# Substitution analysis of a minibinder against PufQ

The target is the protein PufQ from *Rhodobacter capsulatus*.

Target sequence: MQSQRLRAHGVQHVDRVPRPEFALYFSLILIVAVPFALVGWVMALVRERRIPECGPFARAWREAGEITPEIFRP

Starting binder sequence: SPKSKKEKKKLQKALIKFLEDWPKKMTKVIAKVVKLLIKKTEAEGAAAVAHGPPPGEVARETAAAIARIHRRGRKLQAILDRLLVERVADLLD

This is the structural model for those sequences.
């Protein structure tokens, strides 16, 4: 049974990393990144006086997905 | 307007101060997570000795797992430090 192998968005490079461990570190990095993304989003809104197209949580989510594999590299 | 520019500057300063304080809280969170993961790994090793593999093998595997947890904790801290430097610099631009 291959229920532990997921080909969903953002997880394909983690076939050899247990999913609970990946989720833990992803969540920690997301928590770290959200305030930075939120502040950046607020400042962009204030400086440009319009709502940015990319929301702060979408940006933080993408960044967490890009950074998390760094944790598992040798 | 000058009044609006002053309010934007005041907001920027407050947000930077918040972001400088956030990593201090997260450093503590990371340390607690590392400690909990090590405690769990040690408990799993003790249980394994009671029920199966040779104790020498369990000890080596437990030590390796603890070393991985410490390495990952250091990487998390480095990421936190990197984000602070990069994102505060972005705000000051």
């Amino acid at each position: 049974m291959q229920s532990q192998r997921l080909r969903a968005h953002g997880v394909q490079h983690v076939d050899r990393v247990p999913r609970p461990e990946f989720a833990l570190y992803f969540s920690l990095i997301l928590i770290v990144a959200v305030p930075f993304a939120l502040v950046g989003w607020v400042m962009a809104l204030v400086r440009e006086r319009r709502i940015p197209e990319c929301g702060p949580f979408a940006r933080a989510w993408r960044e967490a997905g890009e950074i998390t594999p760094e944790i598992f590299r040798p | 307007s000058p009044k609006s520019k002053k309010e934007k500057k005041k907001l920027q300063k407050a947000l930077i101060k918040f972001l400088e304080d956030w990593p201090k809280k997260m450093t503590k969170v990371i340390a607690k997570v590392v400690k909990l993961l090590i405690k769990k790994t040690e408990a799993e090793g003790a249980a394994a000795v009671a029920h199966g593999p040779p104790p020498g093998e369990v000890a080596r595997e437990t030590a390796a797992a603890i070393a991985r947890i410490h390495r990952r904790g250091r990487k998390l801290q480095a990421i936190l430090d990197r984000l602070l430097v990069e994102r505060v610099a972005d705000l000051l631009d």

All structures and effects on binding described here come from computation, not experiment.

## 1. Leu19Arg, Arg72Trp, Leu80Ile and Leu84Ile

With these substitutions, the variant scores below the starting design, which remains the reference. In binder helix 1, Arg19 loses the contacts that leucine makes with target Phe36 and Val39, a nonpolar patch probably ill suited to a charge. In helix 2, Trp72 retains contact with target Tyr25, Ile71 and Phe72 but cannot form arginine's salt bridge to Glu21. Ile80 only grazes target Val32, which Ile84 now reaches. The binding pose also shifts, and no single substitution can be blamed.

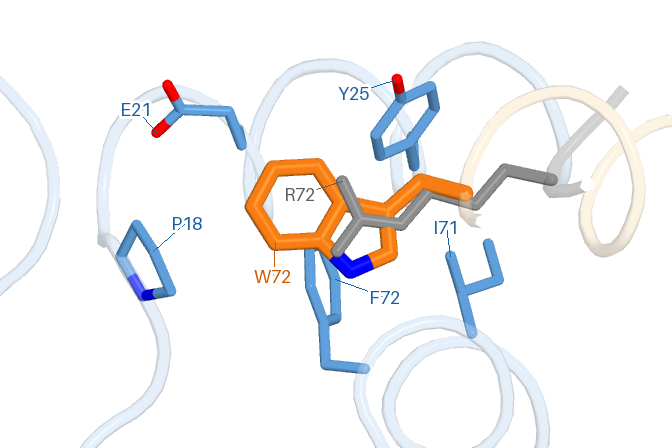
Arg72Trp, with the old side chain in gray, the new one in orange and target residues, including Glu21, Tyr25, Ile71 and Phe72, in blue. Dashes in these pictures mark polar contacts in a single prediction; the text goes by what most predictions agree on, which may be fewer bonds.

## 2. Lys8Val, Lys75Arg and Arg87Ala

Predicted binding is stronger with this set, which becomes the reference. Val8, in helix 1, keeps the contact with target Val46 while removing a positive charge near Arg49. In helix 2, Arg75 hydrogen-bonds to the target backbone at Ile71, Arg73 and Pro74, whereas lysine reaches Glu70 and Arg73. Ala87 gives up a salt bridge to target Glu63 but still meets Phe36. Reduced repulsion and arginine's broader hydrogen-bonding group may both contribute.

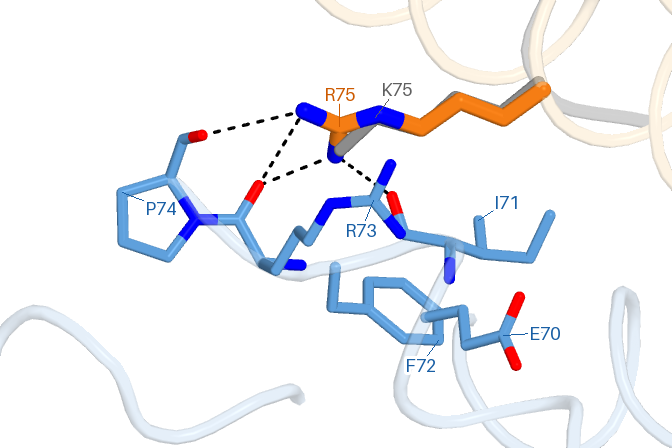
Lys75Arg beside target residues Glu70 to Pro74.

## 3. Ile79Tyr, Leu80Asn and Asp93Ala

This combination is predicted to be tolerated, without gain, and is not carried forward. In helix 2, Tyr79 leaves target Ile71, reaches Ile29 and Val32, and hydrogen-bonds to Glu63. Its polar neighbor Asn80 stays against target Val32 but loses Phe36. At the binder's C terminus, Ala93 drops a marginal contact with target Arg47. The gains and losses may offset one another.

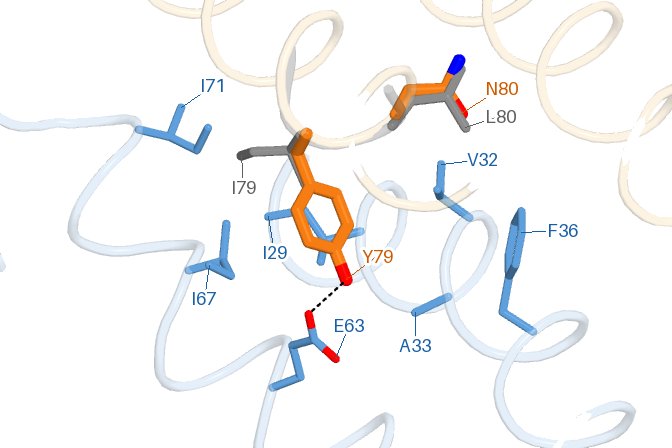
Ile79Tyr and Leu80Asn with target Ile29, Val32, Phe36, Glu63 and Ile67.

## 4. Ile79Tyr

On its own, Ile79Tyr scores above the reference and is retained. Isoleucine contacts target Ile67 and Ile71, whereas the longer tyrosine spans Ile29, Val32 and Ile67 and hydrogen-bonds to Glu63. A nonpolar ring with a polar tip appears to suit this site, despite the loss of the salt bridge between binder Arg82 and target Glu70. The other substitutions in variant 3 therefore seem to mask this benefit, most plausibly Leu80Asn, which puts an amide against a hydrophobic surface.

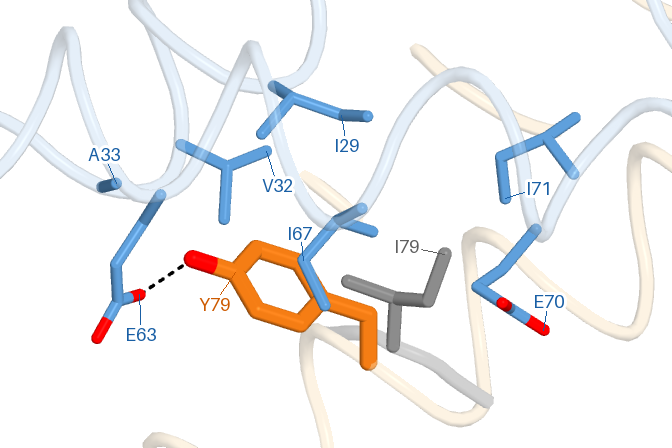
Ile79Tyr among target Ile29, Val32, Glu63, Ile67 and Ile71.

## 5. Gln12Lys, Leu83Gln, Leu84Phe and Asp93Ala

Predicted binding is essentially unchanged by these substitutions, so the reference stands. Lys12, in helix 1, gains contact with target Met43 but brings a like charge near Arg47. In helix 2, Phe84 engages target Phe36 more fully than leucine does, while Gln83 keeps Phe36 and loses Ala33. Ala93 has no persistent contact. Any benefit from added packing may be canceled by repulsion or by lost nonpolar contact.

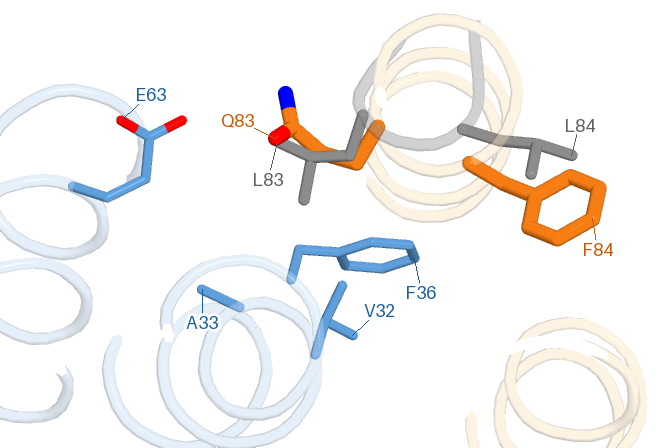
Leu83Gln and Leu84Phe near target Val32, Ala33, Phe36 and Glu63.

## 6. Glu42Arg, Val49Ala, Ala89Glu and Asp90Asn

This variant scores level with the reference and is set aside. Binder positions 42 and 49 in helix 1, and 89 in helix 2, have no lasting contact with the target before or after substitution. Asn90 preserves a backbone hydrogen bond with target Arg47 and replaces aspartate's salt bridge with a further hydrogen bond, suggesting that the charge is dispensable.

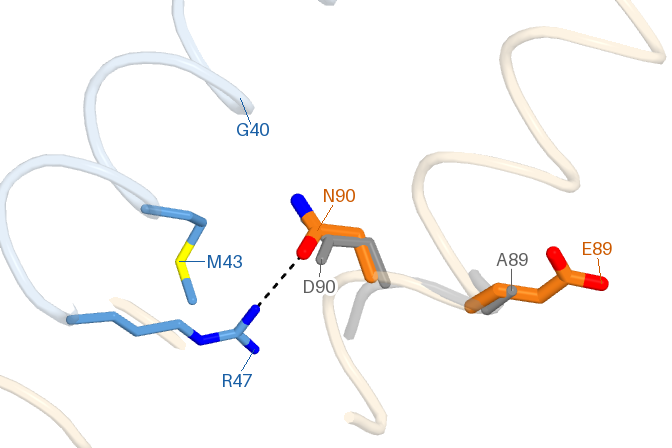
Asp90Asn and Ala89Glu with target Gly40, Met43 and Arg47.

## 7. Leu91Ile

Leu91Ile is predicted to be neutral and is not adopted. Near the end of helix 2, leucine only brushes target Met43 and Arg47 in the reference model. Isoleucine rests against target Val39 and forms a backbone hydrogen bond with Arg47. These added contacts bring no evident advantage, so either aliphatic isomer seems adequate.

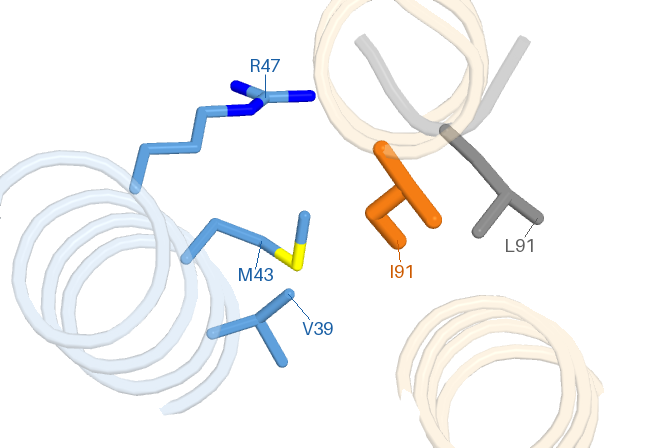
Leu91Ile beside target Val39, Met43 and Arg47.

## 8. Leu19Thr

Leu19Thr leaves predicted binding about the same, and the reference keeps leucine. Both side chains touch target Phe36 from helix 1, and binder Pro23 now lies more closely against that ring. Small, uncharged threonine thus preserves a contact that arginine loses in variant 1, perhaps through its methyl group.

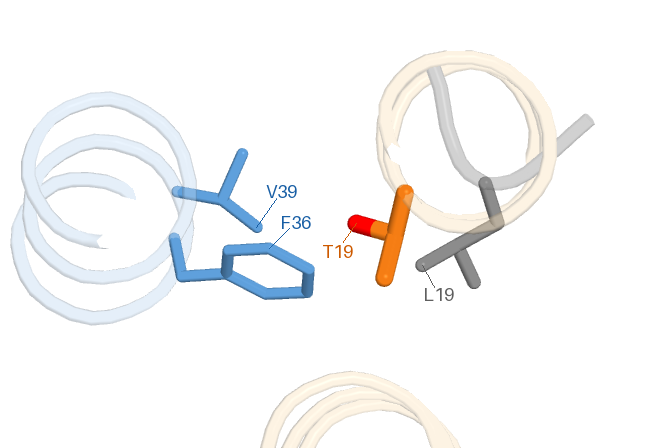
Leu19Thr with target Phe36 and Val39.

## 9. Trp22His, Leu37Gln, Val58Ile and Ile69Thr

Together these substitutions score about the same as the reference and are not retained. In helix 1, the smaller His22 loses target Ile31 but maintains tryptophan's contacts with Pro35 and Phe36 and its hydrogen bond to the Val32 backbone. A ring bearing an NH donor may be the important feature. Gln37 exchanges a nonpolar contact with target Leu24 for hydrogen bonds to Glu21 and Tyr25, which could be compensating. Positions 58 and 69, in helix 2, stay out of the interface.

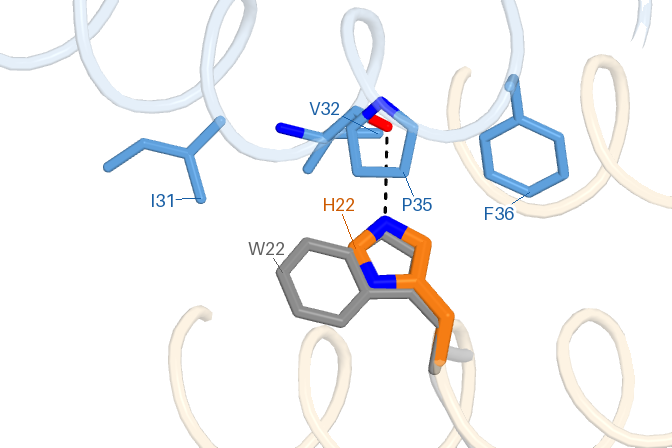
Trp22His beside target Ile31, Val32, Pro35 and Phe36.

## 10. Asp90Trp

Asp90Trp is predicted to be tolerated but does not displace the reference. Late in helix 2, tryptophan forfeits the salt bridge to target Arg47, keeps the backbone hydrogen bond, and lies against Met43 and Ala44. Binder Leu15 meanwhile loses target Met43. The new nonpolar contacts appear only to replace what is lost.

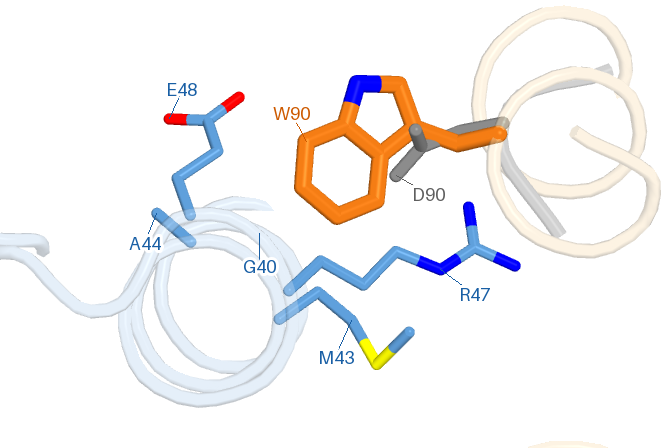
Asp90Trp near target Met43, Ala44 and Arg47.

## 11. Val8Leu, Pro23His, Ala87His and Asp93Ala

This set is predicted to be slightly advantageous and becomes the reference. In helix 2, His87 contacts target Phe36, as alanine does, and adds a hydrogen bond to its backbone. In helix 1, Leu8 just reaches target Met43 and Val46, while His23 loses proline's glancing contact with Phe36. Ala93, like aspartate, only skims target Arg47. The new hydrogen bond is one plausible source of the small gain, but no variant isolates it.

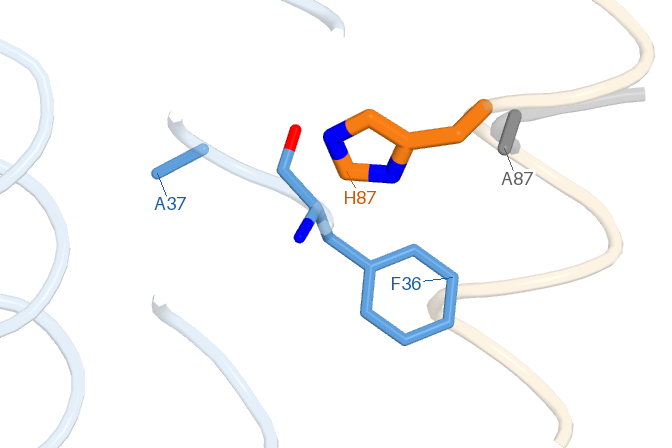
Ala87His with target Phe36 and Ala37.

## 12. Met26Phe, Leu76Phe and Leu83Met

The variant carrying these substitutions scores on a par with the reference, which is kept. Each extends its reach on the target: Phe26 in helix 1 adds Leu28, while Phe76 and Met83 in helix 2 add Val32 and Glu63, respectively. However, binder Arg72 loses its salt bridge to target Glu21, and binder His87 its hydrogen bond to Phe36. The hydrophobic surface seems to accommodate larger side chains without rewarding them.

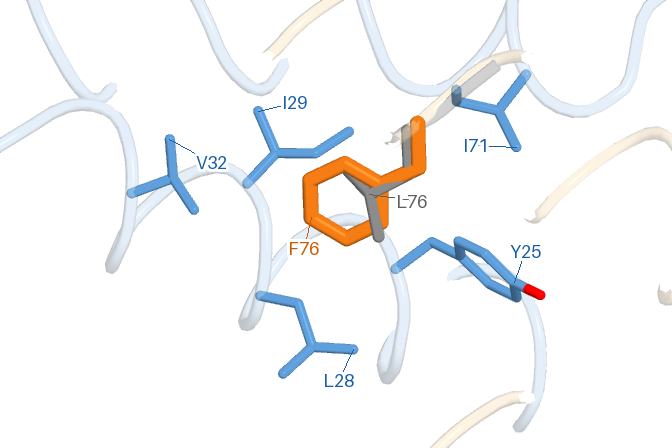
Leu76Phe among target Tyr25, Leu28, Ile29, Val32 and Ile71.

## 13. Arg72Met

Predicted binding changes little with Arg72Met, and arginine stays. From helix 2, methionine preserves the contacts with target Tyr25, Ile71 and Phe72 but not the salt bridge to Glu21, which pairs with binder Arg68 instead. Position 72 may chiefly need a long side chain for packing, at least when a neighbor can supply the charge.

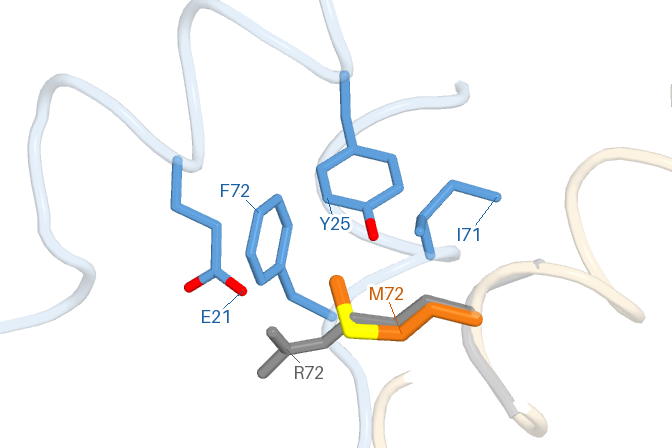
Arg72Met with target Glu21, Tyr25, Ile71 and Phe72.

## 14. Asp90Asn

Asp90Asn alone scores neither clearly above nor below the reference and is not adopted. The amide, in helix 2, loses the salt bridge to target Arg47, while the backbone hydrogen bond persists. Together with variants 6 and 10, this suggests that the ion pair contributes little net benefit.

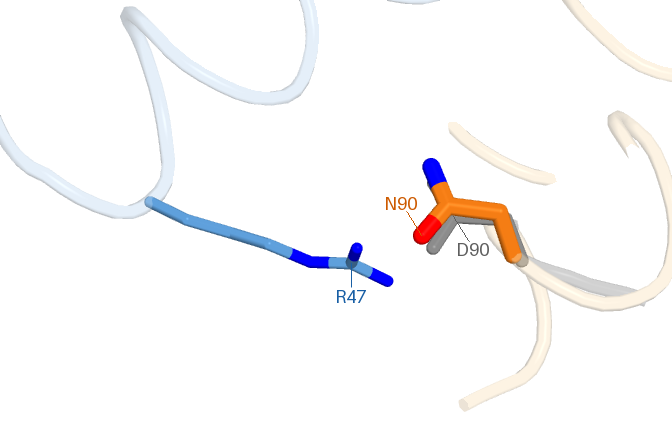
Asp90Asn beside target Arg47.

## Final design and predicted preferences

The best design is variant 11, whose predicted binding is far stronger than that of the starting design, with a confidently modelled interface. Relative to the start, it carries Lys8Leu, Pro23His, Lys75Arg, Ile79Tyr, Arg87His and Asp93Ala.

Final binder sequence: SPKSKKELKKLQKALIKFLEDWHKKMTKVIAKVVKLLIKKTEAEGAAAVAHGPPPGEVARETAAAIARIHRRGRRLQAYLDRLLVEHVADLLA

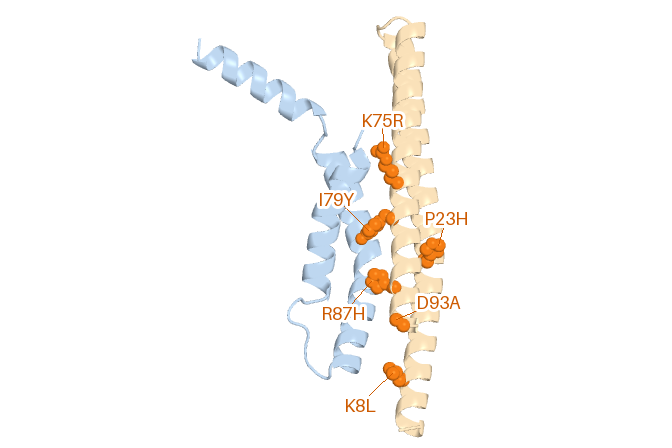
The final complex, with the target in pale blue, the binder in pale orange and side chains that differ from the start as orange spheres.

The predictions favor a largely nonpolar binder face along the target's helical stretch from Leu24 to Met43. Helix 1 supplies Leu11, Leu15, Phe18, Leu19, Trp22, Met26, Val33 and Leu37, and helix 2 supplies Leu76, Leu80, Leu83, Leu84 and Leu91.

They also favor side chains that combine packing with hydrogen bonding. The clearest case is binder Tyr79, which spans target Ile29, Val32 and Ile67 and bonds to Glu63. Binder Arg75 at the target's C-terminal backbone, His87 at target Phe36, and an uncharged residue at binder position 8 are supported only in combination with other substitutions. Binder position 22 appears suited to a ring with a hydrogen-bond donor, and position 72 to a long side chain such as arginine or methionine.

Salt bridges from binder positions 72 and 90 appear replaceable, and extra bulk at 26, 76 or 90 brings no predicted gain in the variants tried. A charge at binder position 19, a polar residue at 80 and positive charge near target Arg49 are probably best avoided, although each caution rests on variants with several substitutions.